# Mutating a minibinder against a nitrite reductase subunit

The target is the small subunit of a bacterial assimilatory nitrite reductase [NAD(P)H].

Target sequence: MEALENAVSDLNVTPVWKRLCLMEEIPRLGSRVVKSSAGDLAVFRTADDEVFAVHDKCPHKGGPLSQGIVHGRSVTCPLHSWKIDLTTGQAQAPDVGCTKPFRVKVEDGLVWLALG

Starting binder sequence: QNILRGQNLRAFAMYSAGILKEKAKNKNFKGDEEMYQALLRLLEPDMREVLELMTPEEREEIFRIVEEKLQ

Co-folded model of the target and the binder:
């Protein structure tokens, strides 16, 4: 198991965790925009202090998701009200499309982001 | 104090105005309380929760924007 896991690790991209900010610096029911090599990312904080990151671009017409409405574990785009599931980046049916999700974690009040 | 950012607050207000325009039978609200009750009735559960979590100051700003958009 351990040897196989090491071999699979060599074949898979290992994320590079970057320190972003304190969680308290992200407004609850809001977001922070992070500029990156992958484009602008929206990093959201829910009412329950979960943190999620997606590309800051609605799959519909590119609306800035960071300016949308955070509710539950979703964000509703400010332009045409597409609801995007923050855990997957998928638009809620009947809408079809996705925005790329990025791995994020909170450790000791610090938010870390993985590109790739 | 956790206050929704202005852009997110404005997005909620625009969404709420759209819901009232589409679904409210009477759009001439006689005050903030009547508008609040209409939104509680018409918003889906996740959005209703956002409204209920707002501070009184945030709700006042929401209602001001909604009233402006309903004109």

Every structure and every effect on binding described here comes from computation, not from an experiment.

## N2→S/A11→G

Binder loop residue N2 rests against target R28, and A11 in helix 1 against target G68. What happens when both shrink?

Prediction: The variant is far less likely to bind, by the model, so the starting design remains the parent sequence, the one that receives the next mutations. No reliable complex emerges. Glycine may loosen the helix and remove a close fit against target G68, but the two mutations cannot be judged separately.

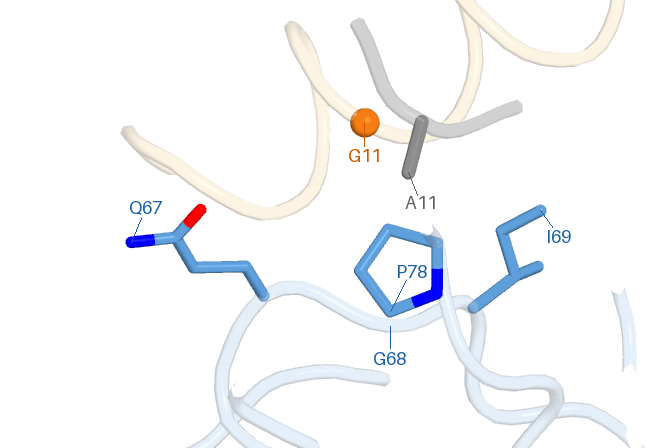
A11→G, with the old side chain in gray, the new residue in orange, and target Q67, G68, I69 and P78 in blue. In every panel, a dashed line is a polar contact in that particular model; some don't hold up in repeat predictions, and the text doesn't count them.

## Q7→W/F12→V

In binder helix 1, Q7 lies against target Q67 and F12 against target I69. What if the first gains an aromatic side chain and the second gives one up?

Prediction: Binding is predicted to weaken greatly, and the model cannot place the binder with confidence. Tryptophan may be too bulky, or valine, a poorer helix former, may cover target I69 less well.

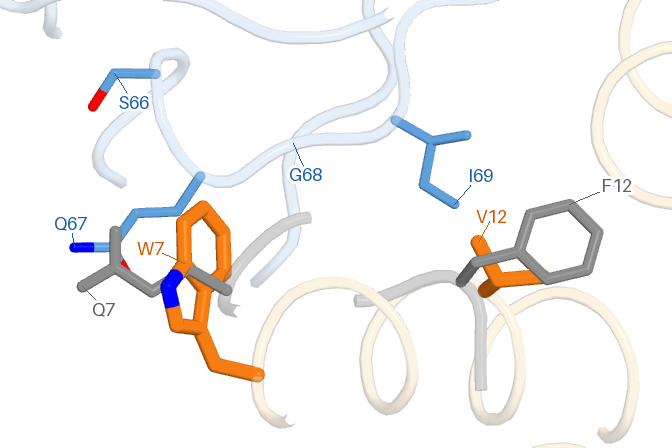
Q7→W and F12→V beside target S66, Q67, G68 and I69.

## F12→Y/D46→N

Binder F12 touches target I69, while D46 in helix 3 meets target H71 and forms a salt bridge with target K83. How do an added hydroxyl and a neutral amide fare?

Prediction: The variant scores below the parent sequence. Y12 still meets target I69, but N46 loses the salt bridge and only grazes H71. Binder L4 also leaves target L29, and binder Y15 leaves target S81. These losses may add up, though either mutation could be behind the decline.

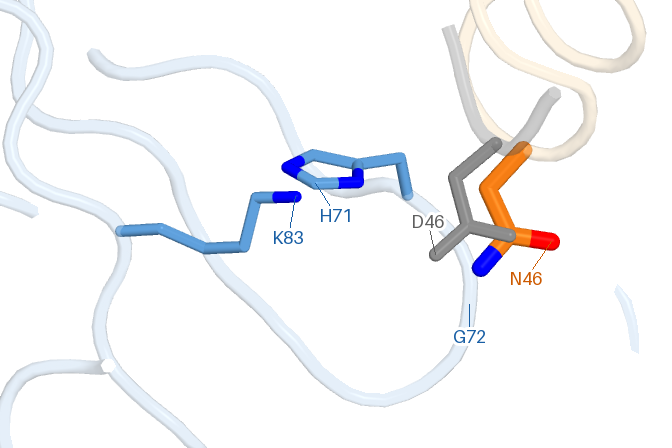
D46→N near target H71, G72 and K83.

## R5→T/K25→L

Binder R5 leans on target P27, while K25 has no lasting target contact. Does removing these two positive loop charges matter?

Prediction: The variant comes out about level and is not kept. T5 still touches target P27, and L25 stays out of contact, suggesting that neither charge is essential.

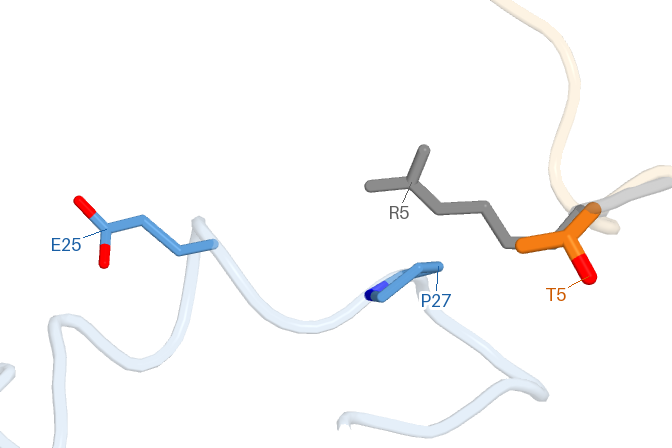
R5→T near target E25 and P27.

## Y15→R/D46→K

Y15 in binder helix 1 lies across target I69 and S81, and binder D46 contacts target H71 and K83. What does positive charge at both positions do?

Prediction: The pair is computed to be strongly unfavorable, with no dependable binding arrangement. K46 could be repelled by target K83, and arginine could be a poor substitute for a ring against nonpolar I69.

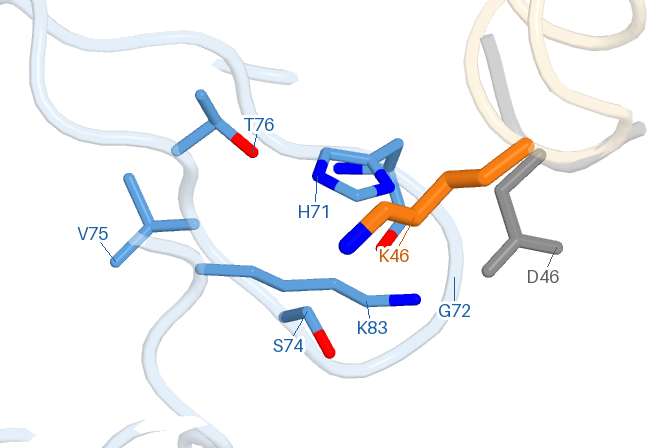
D46→K, laid onto the parent sequence's pose, near target H71, G72, T76 and K83.

## M47→T

M47 in binder helix 3 nestles among target I69, H71 and T76. How does threonine compare?

Prediction: It comes out far behind, and the binder's placement becomes uncertain. Methionine's long, flexible, nonpolar side chain probably fills a space among these target residues that short, branched, polar threonine cannot.

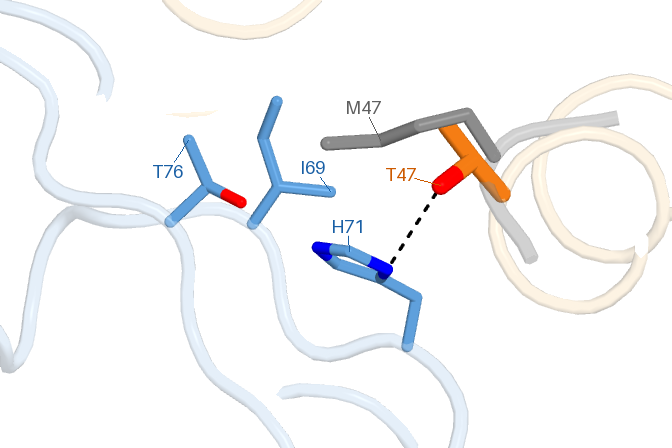
M47→T among target I69, H71 and T76.

## E49→R

E49, also in binder helix 3, makes no consistent contact with the target. What follows from reversing its charge?

Prediction: The mutation is predicted to strengthen binding and joins the parent sequence. R49 has no steady partner either, although binder D46 now touches target G72. The contacts do not clearly explain the gain, which might reflect longer-range electrostatics.

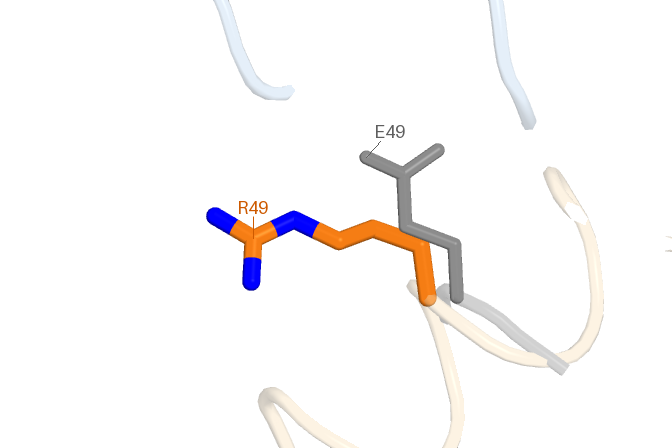
E49→R, with no target residue close enough to be drawn.

## Y15→R

In the new parent sequence, binder Y15 spans target I69, T76 and S81. What does arginine do here on its own?

Prediction: The variant scores far below the parent sequence and finds no convincing position on the target. This patch seems to prefer a broad ring to a flexible, charged chain. The mutation could by itself account for the earlier Y15→R/D46→K result, though that does not show K46 to be harmless.

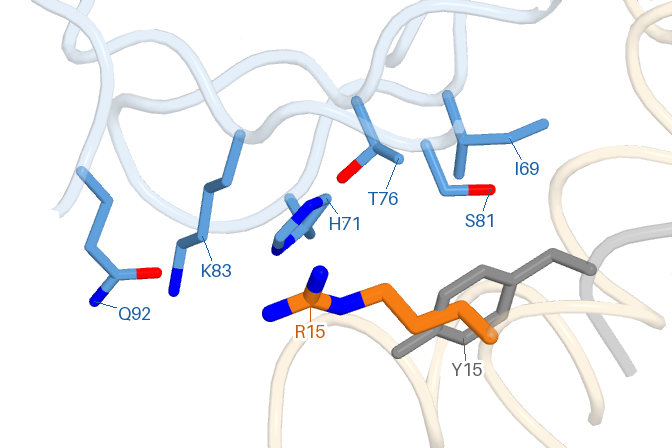
Y15→R near target I69, T76, S81 and K83.

## L4→G/D46→S

Binder loop residue L4 now lacks a stable contact, and D46 sits against target H71 and G72. What comes of making both smaller?

Prediction: The variant is more likely to bind, by the model, and becomes the parent sequence. S46 both touches and hydrogen-bonds to target H71, while G4 brushes target P27 and S31. Binder R5 gains a hydrogen bond to the backbone of target L29, and binder Q7 loses one to target Q67. Serine's hydroxyl may suit the histidine, and glycine may let the loop settle closer, but their shares of the gain are unknown.

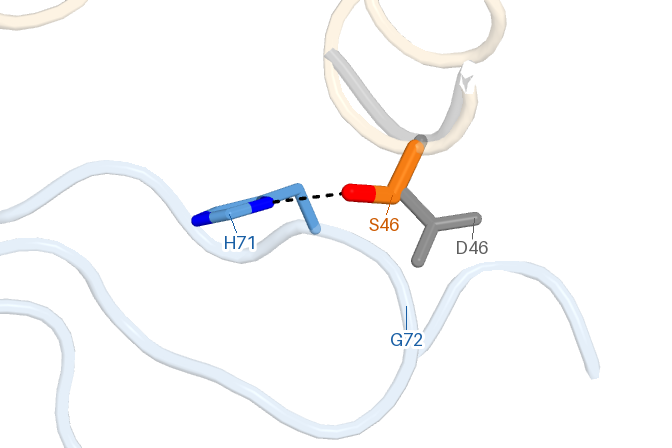
D46→S beside target H71 and G72.

## E44→A/V50→S

Binder loop residue E44 currently forms a salt bridge with target K83, and V50 in helix 3 sits against target L29 and H71. How do alanine and serine fare there?

Prediction: Binding is expected to weaken sharply, and no trustworthy complex forms in the model. Alanine cannot pair with the lysine, and serine offers the leucine little nonpolar surface. Either loss could be responsible.

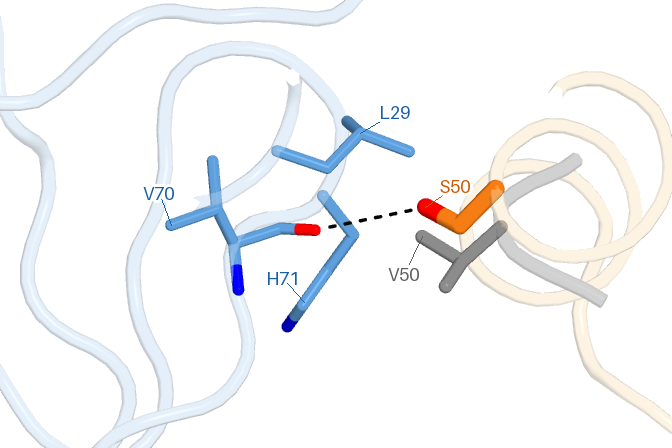
V50→S near target L29, V70 and H71.

## G18→K

G18 in binder helix 1 has no regular target partner. Does a long, charged side chain change the picture?

Prediction: Computed binding is essentially unchanged, and the parent sequence stays. K18 only skims target S81. Binder N2 and I3 pick up contacts with target R32 and V33, respectively, so added contacts need not bring a net gain.

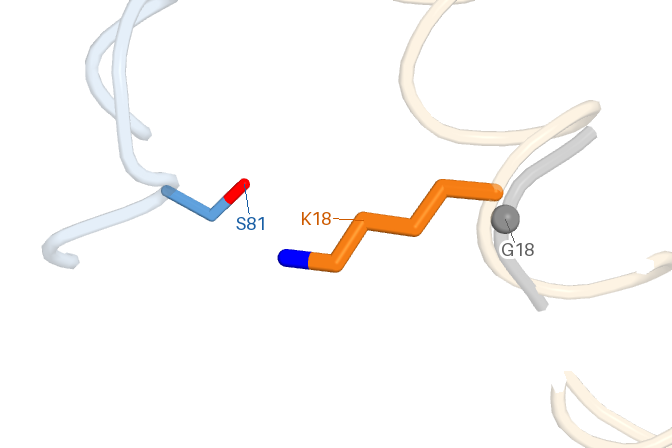
G18→K near target S81.

## V50→Q

Binder V50 contacts target L29 and H71. What if it alone changes, to glutamine?

Prediction: The mutation is computed to be highly unfavorable, leaving the binding geometry unresolved. A longer, polar side chain probably fits badly where compact valine meets leucine. This agrees with the result for the variant carrying polar S50.

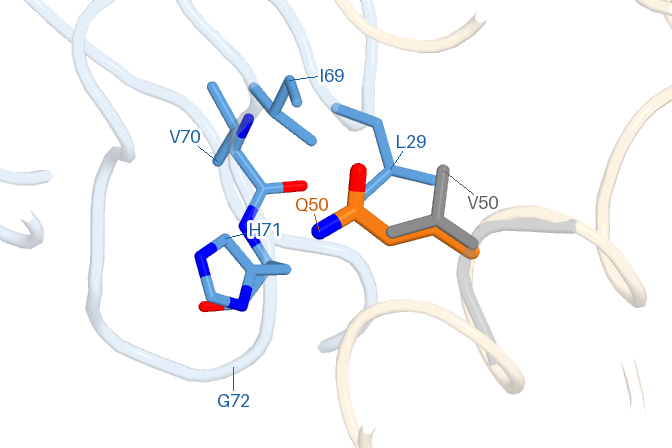
V50→Q, laid onto the parent sequence's pose, near target L29, I69, V70 and H71.

## N8→D/R49→M

N8 in binder helix 1 hydrogen-bonds to the backbone of target S66 and G68, and binder R49 by now has a salt bridge with target D48. What happens when one gains a charge and the other becomes neutral?

Prediction: The variant comes out behind, and the binder shifts. D8 only brushes target Q67 and G68, M49 has no steady contact, and binder A11 leaves target G68. Aspartate lacks the amide that donates hydrogen bonds to backbone carbonyls, and methionine cannot form a salt bridge, so both may contribute.

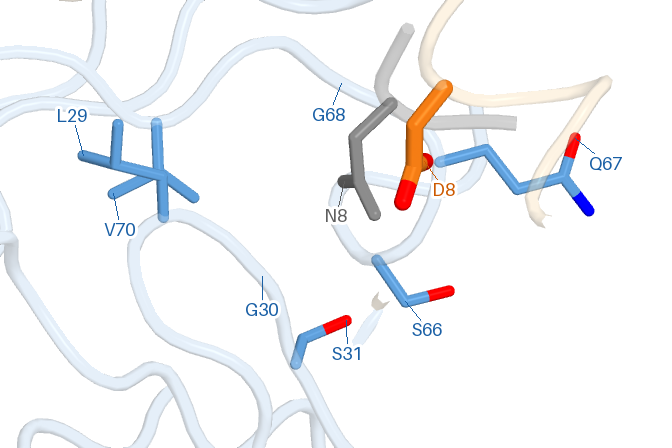
N8→D near target S31, S66, Q67 and G68.

## S46→G

Binder S46 lies against target H71 and hydrogen-bonds to it. What does shrinking this position further do?

Prediction: The variant is much less likely to bind, by the model. G46 hardly reaches target H71, and the hydrogen bond is gone. Small size alone is evidently not enough: the hydroxyl probably matters, and glycine may also destabilize helix 3.

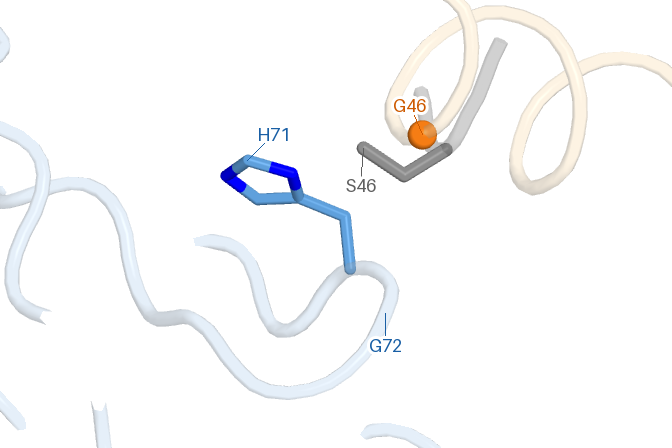
S46→G beside target H71 and G72.

## L53→V

L53 in binder helix 3 rests on target L29. How does a shorter nonpolar side chain compare?

Prediction: It scores about the same and is not carried forward. V53 makes only glancing contact with target L29, which suggests that close packing from this position contributes little.

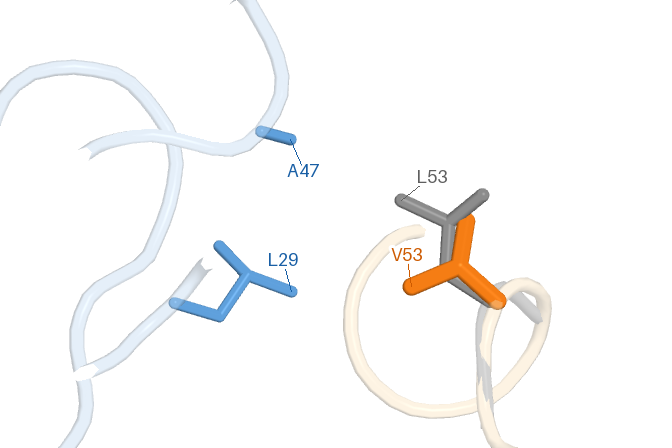
L53→V near target L29 and A47.

## R5→S/G18→K

Binder R5 touches target P27 and L29 and hydrogen-bonds to the L29 backbone, while binder G18 has no lasting contact. What does lysine at 18 do alongside serine at 5?

Prediction: The variant comes out ahead and becomes the parent sequence. S5 has no steady partner, but the backbone of binder G4 now hydrogen-bonds to the backbone of target R28 and L29, and K18 hydrogen-bonds to target S81. Since G18→K alone was neutral, the gain appears to need R5→S, by itself or in combination. The smaller residue may let the loop align with the target backbone.

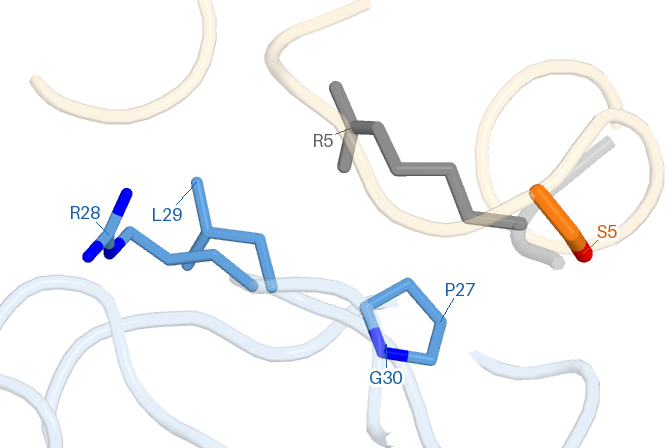
R5→S near target P27, R28, L29 and G30.

## F12→V/E44→D

Binder F12 covers target I69, and binder E44 pairs with target K83. What if both are shortened, one staying nonpolar and the other acidic?

Prediction: Binding is predicted to weaken substantially. Both contacts survive, but the binder moves. Its A11 gains contact with target I69, while G4 loses its backbone hydrogen bonds and Q7 leaves target Q67. Shorter side chains may keep their partners only by pulling the rest out of register. Both variants containing V12 fare badly, but neither isolates it.

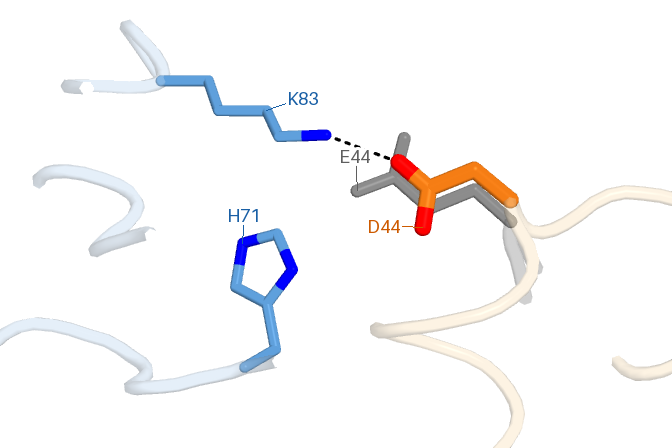
E44→D near target H71 and K83.

## I3→K/Y15→L

Binder loop residue I3 lightly contacts target R28 and L29, and Y15 lies across target I69 and S81. How do lysine and leucine fare?

Prediction: The variant scores far below the parent sequence. K3 grazes target E25, and L15 keeps target I69 but loses S81. The binder shifts, losing the G4 backbone bonds and the contact of Q7 with target Q67. New hydrogen bonds from binder S5 and N8 to the backbone of target S31 and Q67, respectively, do not compensate, nor does binder A11 meeting target I69. Losing the tyrosine is a plausible cause, given Y15→R, but K3 may share the blame.

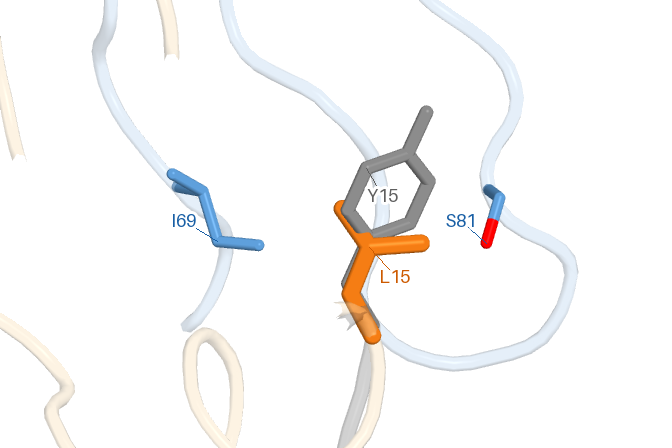
Y15→L beside target I69 and S81.

## L4→G/R5→S/G18→K/D46→S/E49→R

The best design overall carries these five mutations. It is far more likely to bind than the starting design, by the model, and its interface is predicted with confidence.

Final binder sequence: QNIGSGQNLRAFAMYSAKILKEKAKNKNFKGDEEMYQALLRLLEPSMRRVLELMTPEEREEIFRIVEEKLQ

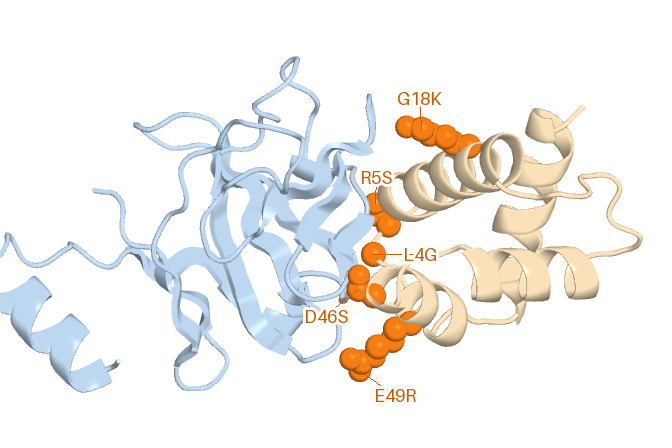
The whole final complex, with the target in pale blue, the binder in pale orange, and side chains that differ from the start as orange spheres.

## What this target wants from a binder

The predictions favor a largely nonpolar core over target L29, I69, H71 and T76. The clearest evidence is for the binder's aromatic Y15, long and flexible M47, and compact V50, with the hydroxyl of S46 bonding to target H71. Paired mutations suggest, less firmly, keeping the ring of F12, the small methyl of A11 against target G68, and the amide of N8 for the target backbone.

Around this core, the predictions favor complementary charges, with binder E44 facing target K83 and binder R49 facing target D48. They also favor small residues at binder positions 4 and 5, where the loop pairs with the target backbone, in combination with K18 reaching target S81. Binder positions 25 and 53 appear more tolerant.

The predictions argue against arginine at 15, threonine at 47, polar side chains at 50 and glycine at 46. They also caution against shortening interface side chains in ways that keep one contact but move the binder off its backbone hydrogen bonds.